# Nanobody substitutions against an Escherichia HTH domain

Target, an HTH domain from Escherichia: MTKTAQAVLQILTRQPSGYSVSLDRLAQLSGVSRQGVKRAIALLEENGVIVVTRTVINGRYTENMYRIIDRNAPK

Starting nanobody, numbered sequentially along the chain: QVQLAESGGGLVQAGGSLRLSCAASGRTPSGLNEGWFRQAPGKERDFVAGIITKFGLTYYADSVKGRFTITRDNYKNTLYLQMDSLKPEDTAVYYCKGPKGKGYRSDDNVVWGQGTLVTVSS

Structure prediction before any mutation:
């Protein structure tokens, strides 16, 4: 896992639950460029570490909500 | 369903140490999204420490770095928080957070323990 993905994941694990945040704010908090955040999110999502929920208001994407998932959770 | 049970809280003098435990039942360790939070009276629940065992990562709030250590015993399915050099400002109810069991949904993803009180006297 890349340093960029670790930085983003650290911010998400600090939240008590799912975290709704703009890409710009997430970049600020993680110390990574906006494009670096986008790549990190794509990597984390592709590897089944997070789920991303898109928010659209008036036909525009605003904030995404991010959740760390547990794919090995017992029934 | 997954359940979390904290233990190890109590009264301790400033400078002292405590070890908190969070035993999980009914879940297989995922290695993701586990941690400790704390809540002082009249305040929001604040992050203390987190662990992502799958990637060997630990994270700490600035106020506890160097004093607190989060670890996990995968065999016992138990999360620990070793608290050293305790200060009166560490006084709070400590909660563990973990992944909820089956029933994956956005607002259903996390379970909390009942909390254990830590009181640090000067």
């Amino acid at each position: 896992m890349t340093k960029t993905a670790q930085a983003v994941l650290q911010i998400l694990t600090r939240q008590p639950s799912g975290y709704s945040v703009s890409l710009d704010r997430l970049a600020q908090l993680s110390g990574v460029s906006r494009q670096g955040v986008k790549r990190a999110i794509a990597l984390l999502e592709e590897n089944g570490v997070i789920v991303v929920t898109r928010t659209v208001i008036n036909g525009r994407y605003t904030e995404n909500m991010y959740r760390i998932i547990d794919r090995n959770a017992p029934k | 369903q997954v359940q979390l049970a904290e233990s190890g809280g109590g009264l301790v003098q400033a400078g002292g140490s405590l070890r908190l435990s969070c035993a999980a039942s009914g879940r297989t360790p995922s290695g993701l999204n586990e941690g400790w939070f704390r809540q002082a009276p009249g305040k929001e629940r604040d992050f203390v420490a987190g662990i992502i065992t799958k990637f060997g990562l630990t994270y700490y709030a600035d106020s506890v770095k160097g004093r607190f250590t989060i670890t996990r015993d995968n065999y016992k399915n138990t999360l620990y928080l070793q608290m050293d050099s305790l200060k009166p400002e560490d006084t709070a109810v400590y909660y563990c957070k973990g992944p909820k069991g089956k029933g994956y949904r956005s607002d259903d993803n996390v379970v909390w323990g009942q909390g254990t009180l830590v009181t640090v006297s000067s």

All structures and binding effects here were computed rather than measured, and they may be mistaken.

## Design 1

The starting nanobody, our first baseline, received T28->M, L32->F and Y59->L. In CDR1, T28 had no stable contact and L32 lay against target I68; in CDR2, Y59 rested on target Q10 and T13. This binder was a much weaker predicted hit than the baseline. It found no reliable pose, so the cause stayed open.

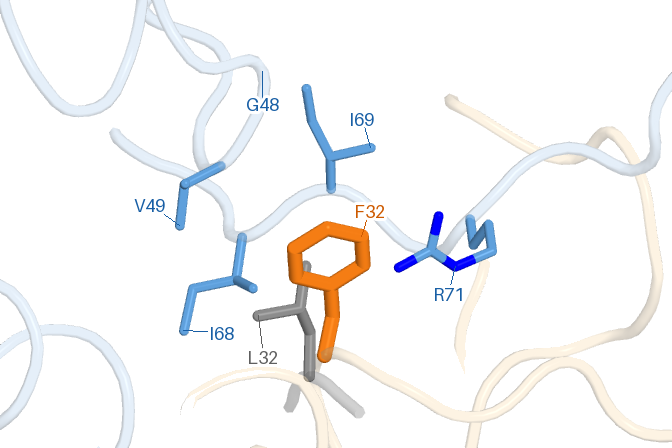
L32->F near target V49, I68 and I69, with the old side chain gray, the new one orange and target residues blue. The close-ups each come from a single predicted structure, whose polar contacts are dashed; only those that persist from model to model count as bonds in the text.

## Design 2

L32->T and Y59->H revisited those contacts, while F55->L replaced a CDR2 ring lying on target M1, L9 and V49. Predicted binding suffered badly, and the placement was uncertain. Every substitution reduced nonpolar surface, which may have mattered against these largely hydrophobic partners.

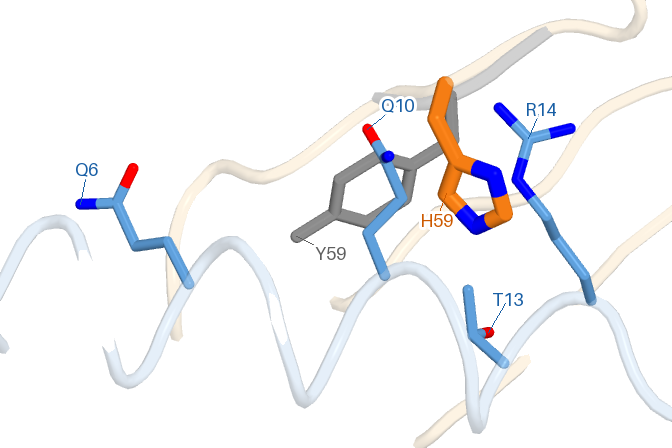
Y59->H near target Q10, T13 and R14, with the variant laid onto the earlier pose.

## Design 3

R27->N removed a CDR1 arginine that grazed target P74, I52->F enlarged a CDR2 side chain touching target L9, and Y59->E put an acid in place of the ring on target Q10 and T13. Computed affinity was lower than the baseline's. No dependable pose emerged to show whether bulk or charge was at fault.

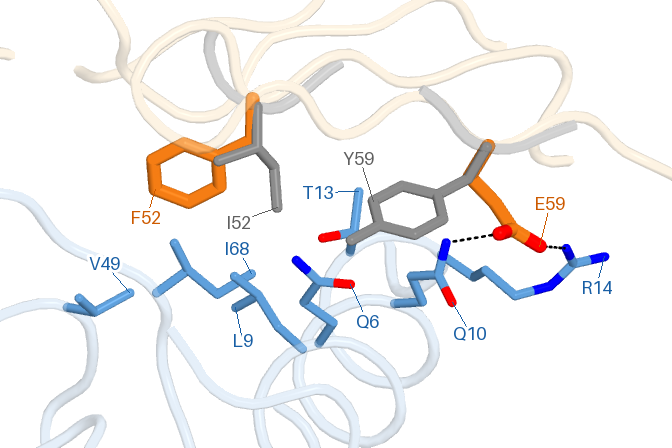
Y59->E and I52->F near target L9, Q10, T13 and R14.

## Design 4

K54->N changed a CDR2 residue with no lasting contact. L57->I altered the leucine on target Q6, and Y104->F took the hydroxyl from a CDR3 ring on target I69. The result was a weaker predicted hit. Conservative as the last two substitutions looked, the complex could not be modelled convincingly.

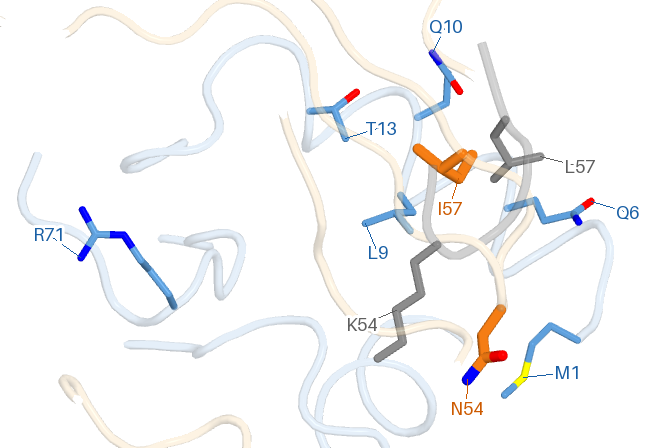
L57->I and K54->N near target M1, Q6, L9 and Q10.

## Design 5

L32->F and N33->L changed the CDR1 neighbours resting on target I68, while Y59->E again replaced the ring on target Q10 and T13. Modelled binding suffered severely, with no settled pose. Adding hydrophobic bulk near an isoleucine was evidently not sufficient in this combination.

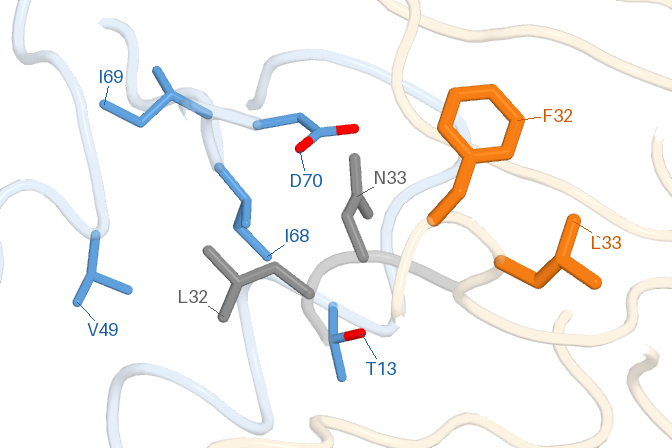
L32->F and N33->L near target I68, I69 and D70, with the variant laid onto the earlier pose.

## Design 6

T28->I changed a residue with no stable partner, S30->T a CDR1 serine against target D70, and N109->D a CDR3 asparagine against target R67. Predicted affinity was similar to that of the baseline, which was retained. The nanobody sat differently, and none of the new residues held a contact, so the conceivable salt bridge from D109 to target R67 did not appear.

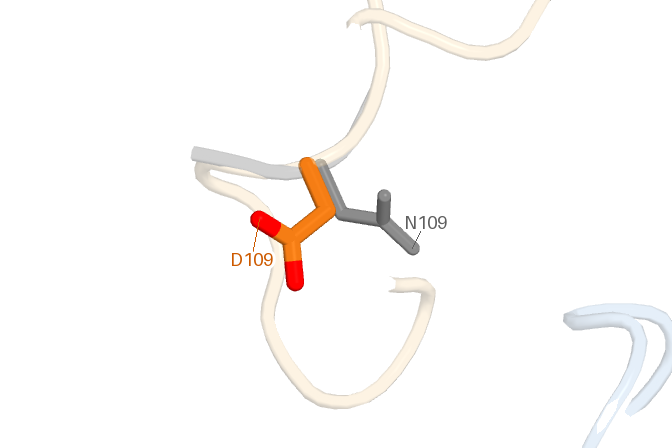
N109->D, with the old binder laid onto the new pose and no target residue close enough to draw.

## Design 7

R27->W replaced the arginine grazing target P74, Y59->N the ring on target Q10 and T13, and G101->M a CDR3 glycine without a steady contact. This binder was a stronger predicted hit and became the baseline, carrying all three substitutions forward.

W27 lay on target P74 and hydrogen-bonded to target D70, as suits an indole with a flat face and an NH donor. N59 packed against target R14 and hydrogen-bonded to it, while M101 only brushed target A73. Binder L57 and the T58 backbone gained contacts with target Q10, although S30 and L32 lost their packing on target D70 and I68, respectively. The new hydrogen bonds plausibly helped, but no substitution was tested alone.

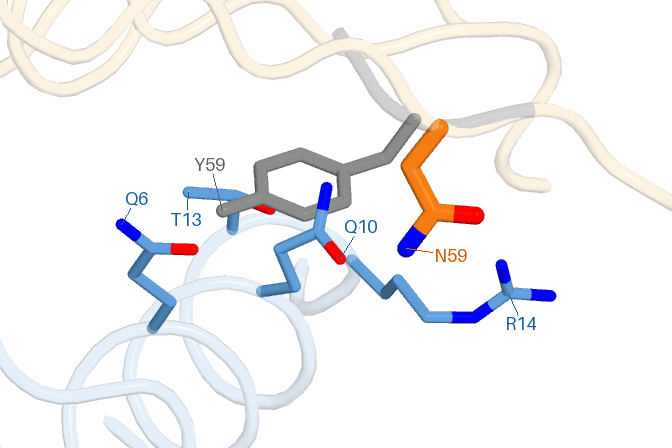
Y59->N near target Q6, Q10, T13 and R14.

## Design 8

G31->A, L32->I and N33->K rewrote a stretch of CDR1. G31 had skimmed target D70, L32 had lightly touched target T13, V49, I68 and I69, and N33 had rested on target I68. Predicted binding suffered heavily, and no trustworthy pose remained. Stiffening the loop or placing a charge beside the target's isoleucine could each have been costly.

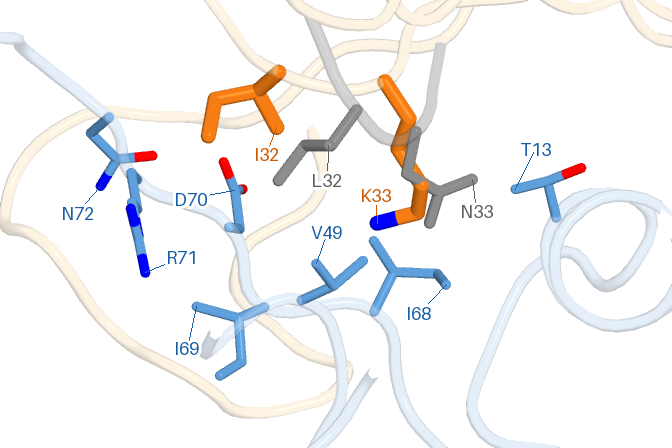
L32->I and N33->K near target V49, I68, I69 and D70.

## Design 9

G26->I replaced a CDR1 glycine just reaching target P74, L57->F the leucine on target Q6 and Q10, and N109->V the asparagine on target R67. Computed affinity fell far below the baseline's. The docking was too uncertain to explain why, though the larger nonpolar groups may have fitted poorly.

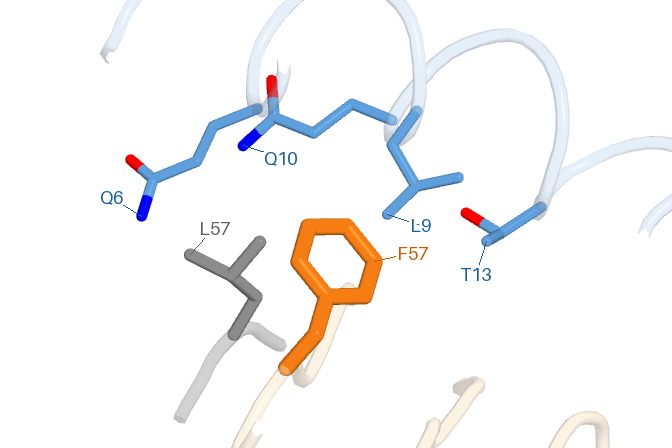
L57->F near target Q6, L9, Q10 and T13.

## Design 10

L32->E put a charge where leucine had brushed target T13, V49, I68 and I69. L57->F again enlarged the residue on target Q6 and Q10, and N59->E replaced the hydrogen-bond partner of target R14. This was a far weaker predicted hit, with no credible pose. Glutamate might have paired with that arginine, but any such attraction failed to rescue the combination.

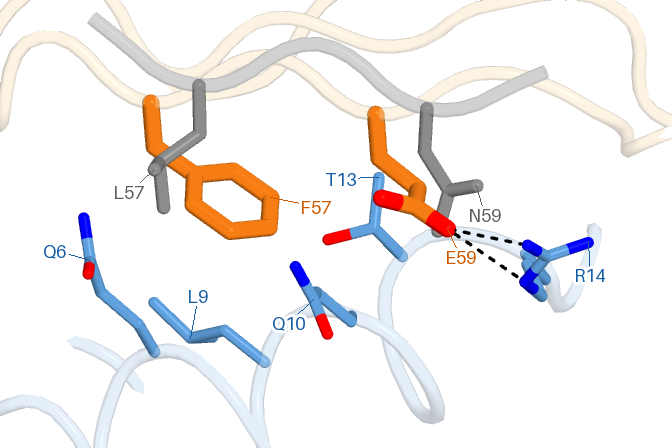
N59->E and L57->F near target Q6, Q10, T13 and R14.

## Design 11

L32->D changed the same lightly engaged leucine, F55->L removed the ring on target M1 and L9, and S106->D changed a CDR3 serine grazing target M65. Modelled binding suffered greatly, and the pose was unresolved. An acid at binder position 32 would have faced nonpolar residues and the nearby target D70, a plausible liability.

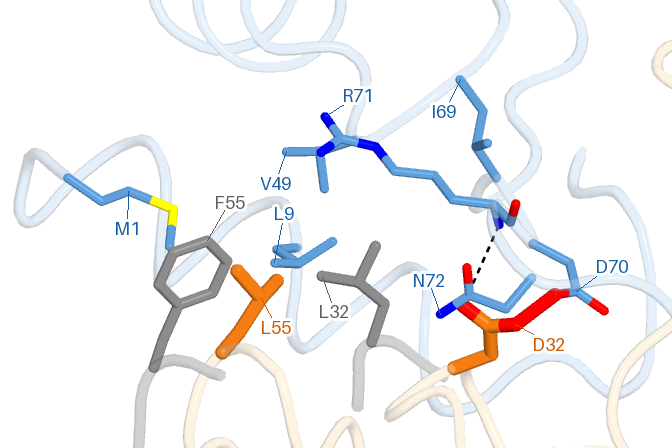
L32->D and F55->L near target M1, L9, V49 and D70.

## Design 12

T28->Y, P29->V and L32->N all fell in CDR1. The T28 backbone had hydrogen-bonded to target N72, P29 had skimmed target D70 and N72, and L32 had sat loosely by target T13, V49, I68 and I69. Predicted affinity was lower than the baseline's.

Y28 lost the hydrogen bond, while V29 and N32 made only glancing contacts. Binder F55 gained target V49, but L57 lost target Q10. Since the missing bond had involved backbone, a shift in the loop seemed a likely contributor.

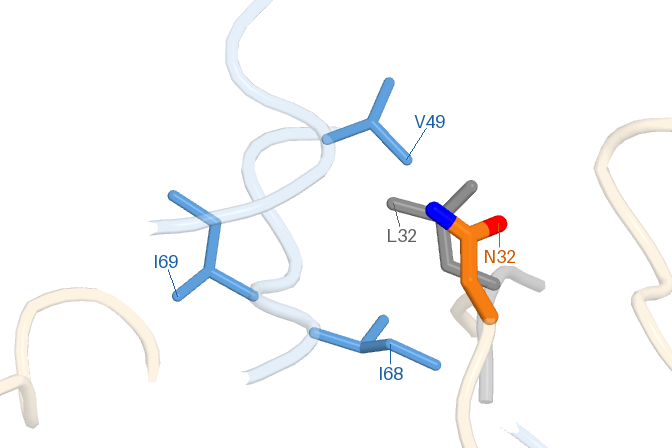
L32->N near target V49, I68 and I69.

## Design 13

N33->A trimmed the residue on target I68. In CDR3, K97->S removed a lysine hydrogen-bonded to the backbone of target T13 and Q15, and V110->F enlarged a valine brushing target P16 and S17. The binder was a much weaker predicted hit and could not be placed reliably. Serine was probably too short to reach the carbonyls that had held the lysine, though the other substitutions may have shared the blame.

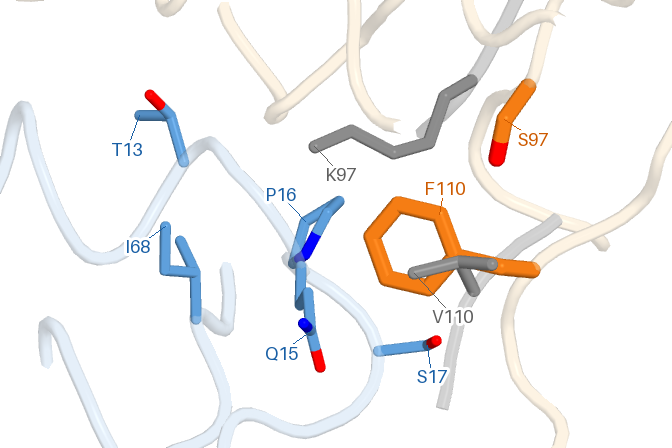
V110->F and K97->S near target T13, Q15, P16 and S17.

## Design 14

G31->L replaced the glycine skimming target D70, I52->V shortened the side chain on target L9, Q10 and T13, and M101->I changed the methionine grazing target A73. Predicted binding suffered.

L31 packed on target D70 and made a backbone hydrogen bond to it, but binder S30 lost its own bond to that residue. V52 kept only target T13, and I101 had no stable partner. The gain at position 31 thus looked more like an exchange than an addition.

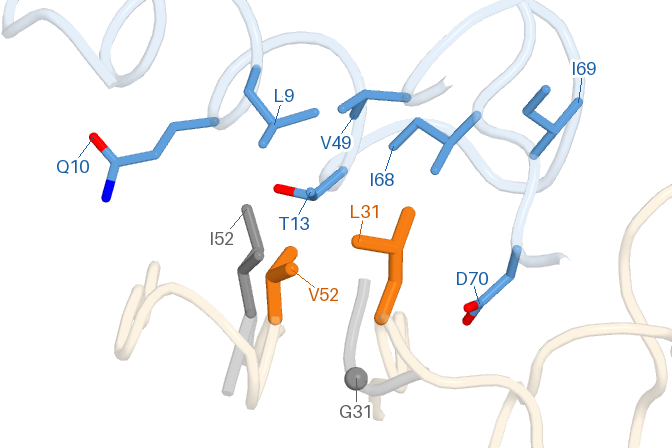
I52->V and G31->L near target L9, Q10, T13 and D70.

## Design 15

I52->A cut back the side chain on target L9, Q10 and T13. In CDR3, K102->W replaced a lysine lying against target K75, and G103->R a glycine with no steady contact. Computed affinity was far higher, and the design became the baseline with all three substitutions.

W102 spread over target V51, R67 and I69, while A52 and R103 held no stable contacts. Binder M101 gained a backbone-to-backbone hydrogen bond with target P74, L32 met target D70, and F55 regained target V49. Trading a lysine beside another lysine for a broad ring on aliphatic surface was the likeliest benefit, although it was not isolated. The isoleucine at binder position 52 was evidently dispensable here.

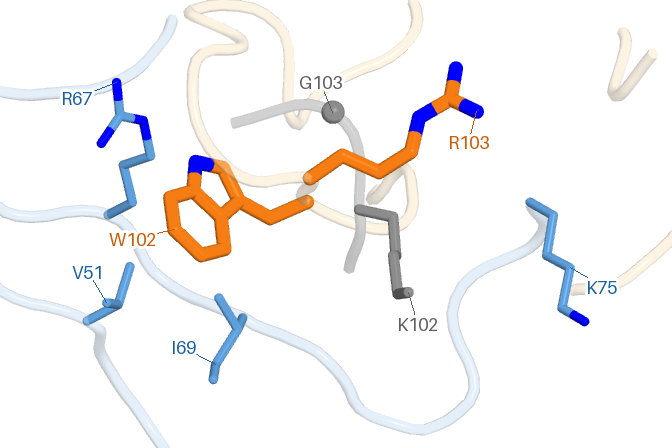
K102->W and G103->R near target V51, R67, I69 and K75.

## Design 16

M101->N replaced the methionine that packed on target K75 and bonded through its backbone to target P74. W102->K removed the ring on target V51, R67 and I69, and D107->W replaced a CDR3 aspartate salt-bridged to target R67. This was a far weaker predicted hit than the baseline.

N101 merely brushed target A73 and P74, K102 held nothing, and W107 only grazed target R67. Binder W27 picked up target A73 as P99 lost it. CDR3 had given up packing, a hydrogen bond and a charge pair together, which probably explained the decline.

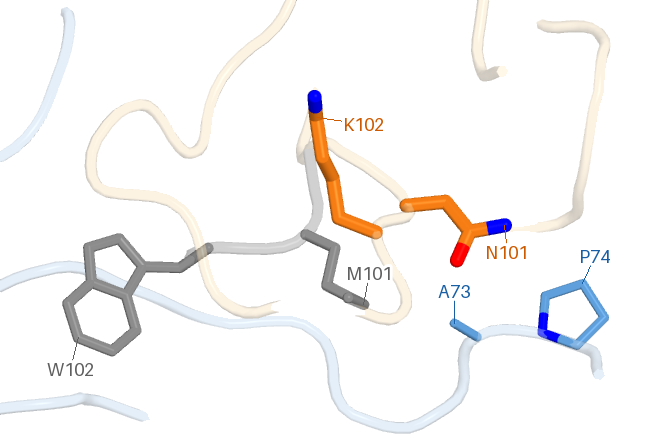
W102->K and M101->N near target A73 and P74, with the old binder laid onto the new pose.

## Design 17

L57->I changed the leucine on target Q6, M101->G stripped the side chain from the residue holding target P74 and K75, and V110->I lengthened the valine on target S17. Modelled binding suffered sharply.

I57 reached target Q6, L9 and Q10, and binder W27 added packing on target D70 and N72. However, G101 only skimmed target A73, and I110 only brushed target P16 and S17. Binder F37, T58 and P99 lost their contacts with target R14, Q10 and A73, respectively. A more flexible CDR3 may have loosened the interface beyond what the local gains could repay.

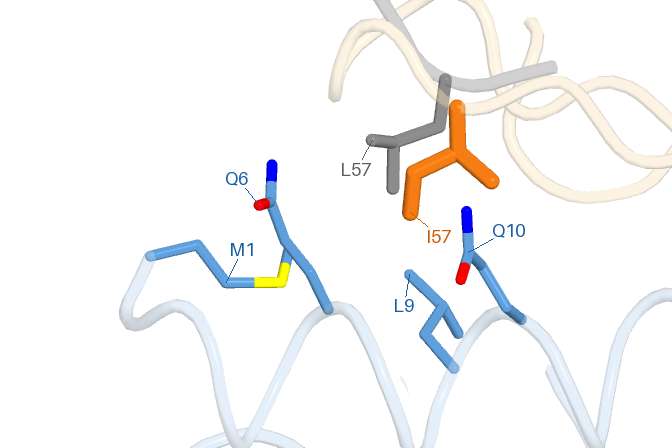
L57->I near target M1, Q6, L9 and Q10.

## Design 18

L57->D replaced the leucine on target Q6, N59->L the asparagine bonded to target R14, and D107->P the aspartate paired with target R67. Predicted affinity was far lower than the baseline's, with no reliable pose. Neither leucine nor proline could have reproduced those polar side-chain interactions with the arginines, a likely cost.

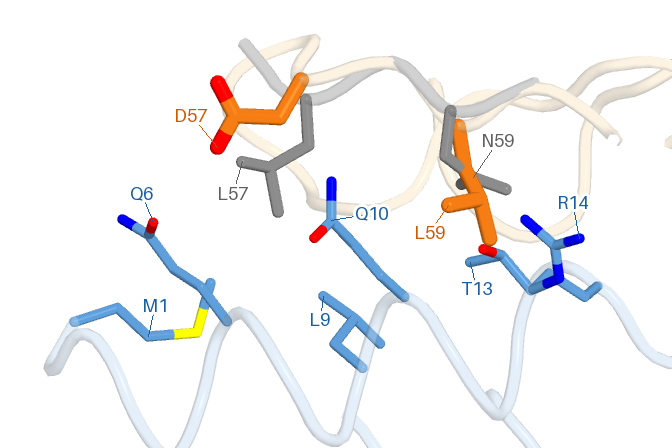
N59->L and L57->D near target Q6, Q10 and R14, with the variant laid onto the earlier pose.

## The final design and what the target wants

Design 15 was the best overall, with a confidently modelled interface and far stronger predicted binding than the start. It carried R27->W, I52->A, Y59->N, G101->M, K102->W and G103->R.

Final nanobody: QVQLAESGGGLVQAGGSLRLSCAASGWTPSGLNEGWFRQAPGKERDFVAGIATKFGLTNYADSVKGRFTITRDNYKNTLYLQMDSLKPEDTAVYYCKGPKMWRYRSDDNVVWGQGTLVTVSS

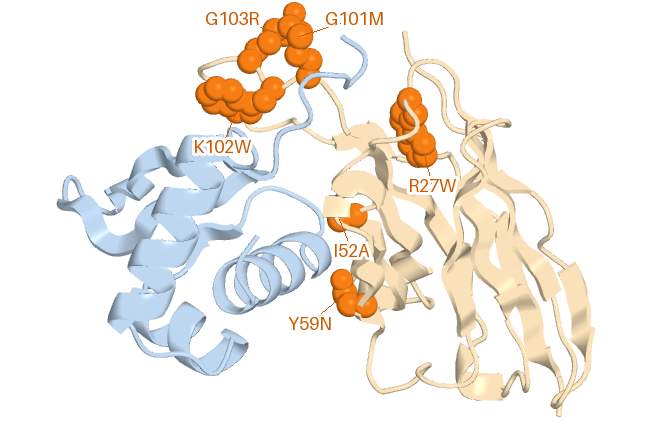
The whole final complex, with the target pale blue, the binder pale orange and side chains that differ from the start as orange spheres.

Because substitutions always came in groups, these preferences remain inferences. The predictions favored broad aromatic side chains on the target's nonpolar patches: binder W102 on target V51, R67 and I69, W27 on target P74, and F55 on target M1, L9 and V49. The nanobody framework contributed too, with F37, F47 and W112 covering target R14 to P16.

They also favored well-placed polar partners. Target R14 took hydrogen bonds from binder N59 and the Y60 backbone, while target R67 paired with binder D107 and the S106 backbone. The long binder K97 reached the backbone of target T13 and Q15, and N109 that of target I68. Methionine suited binder position 101, packing on target K75 while its backbone held target P74.

The models argued for keeping binder L32 and N33 against target I68, and L57 against target Q6, since every design that changed one had weaker predicted binding. The things to avoid were shrinking F55, removing W102 or M101, disturbing the partners of the target's arginines, and assuming that an acid near an arginine would form a salt bridge.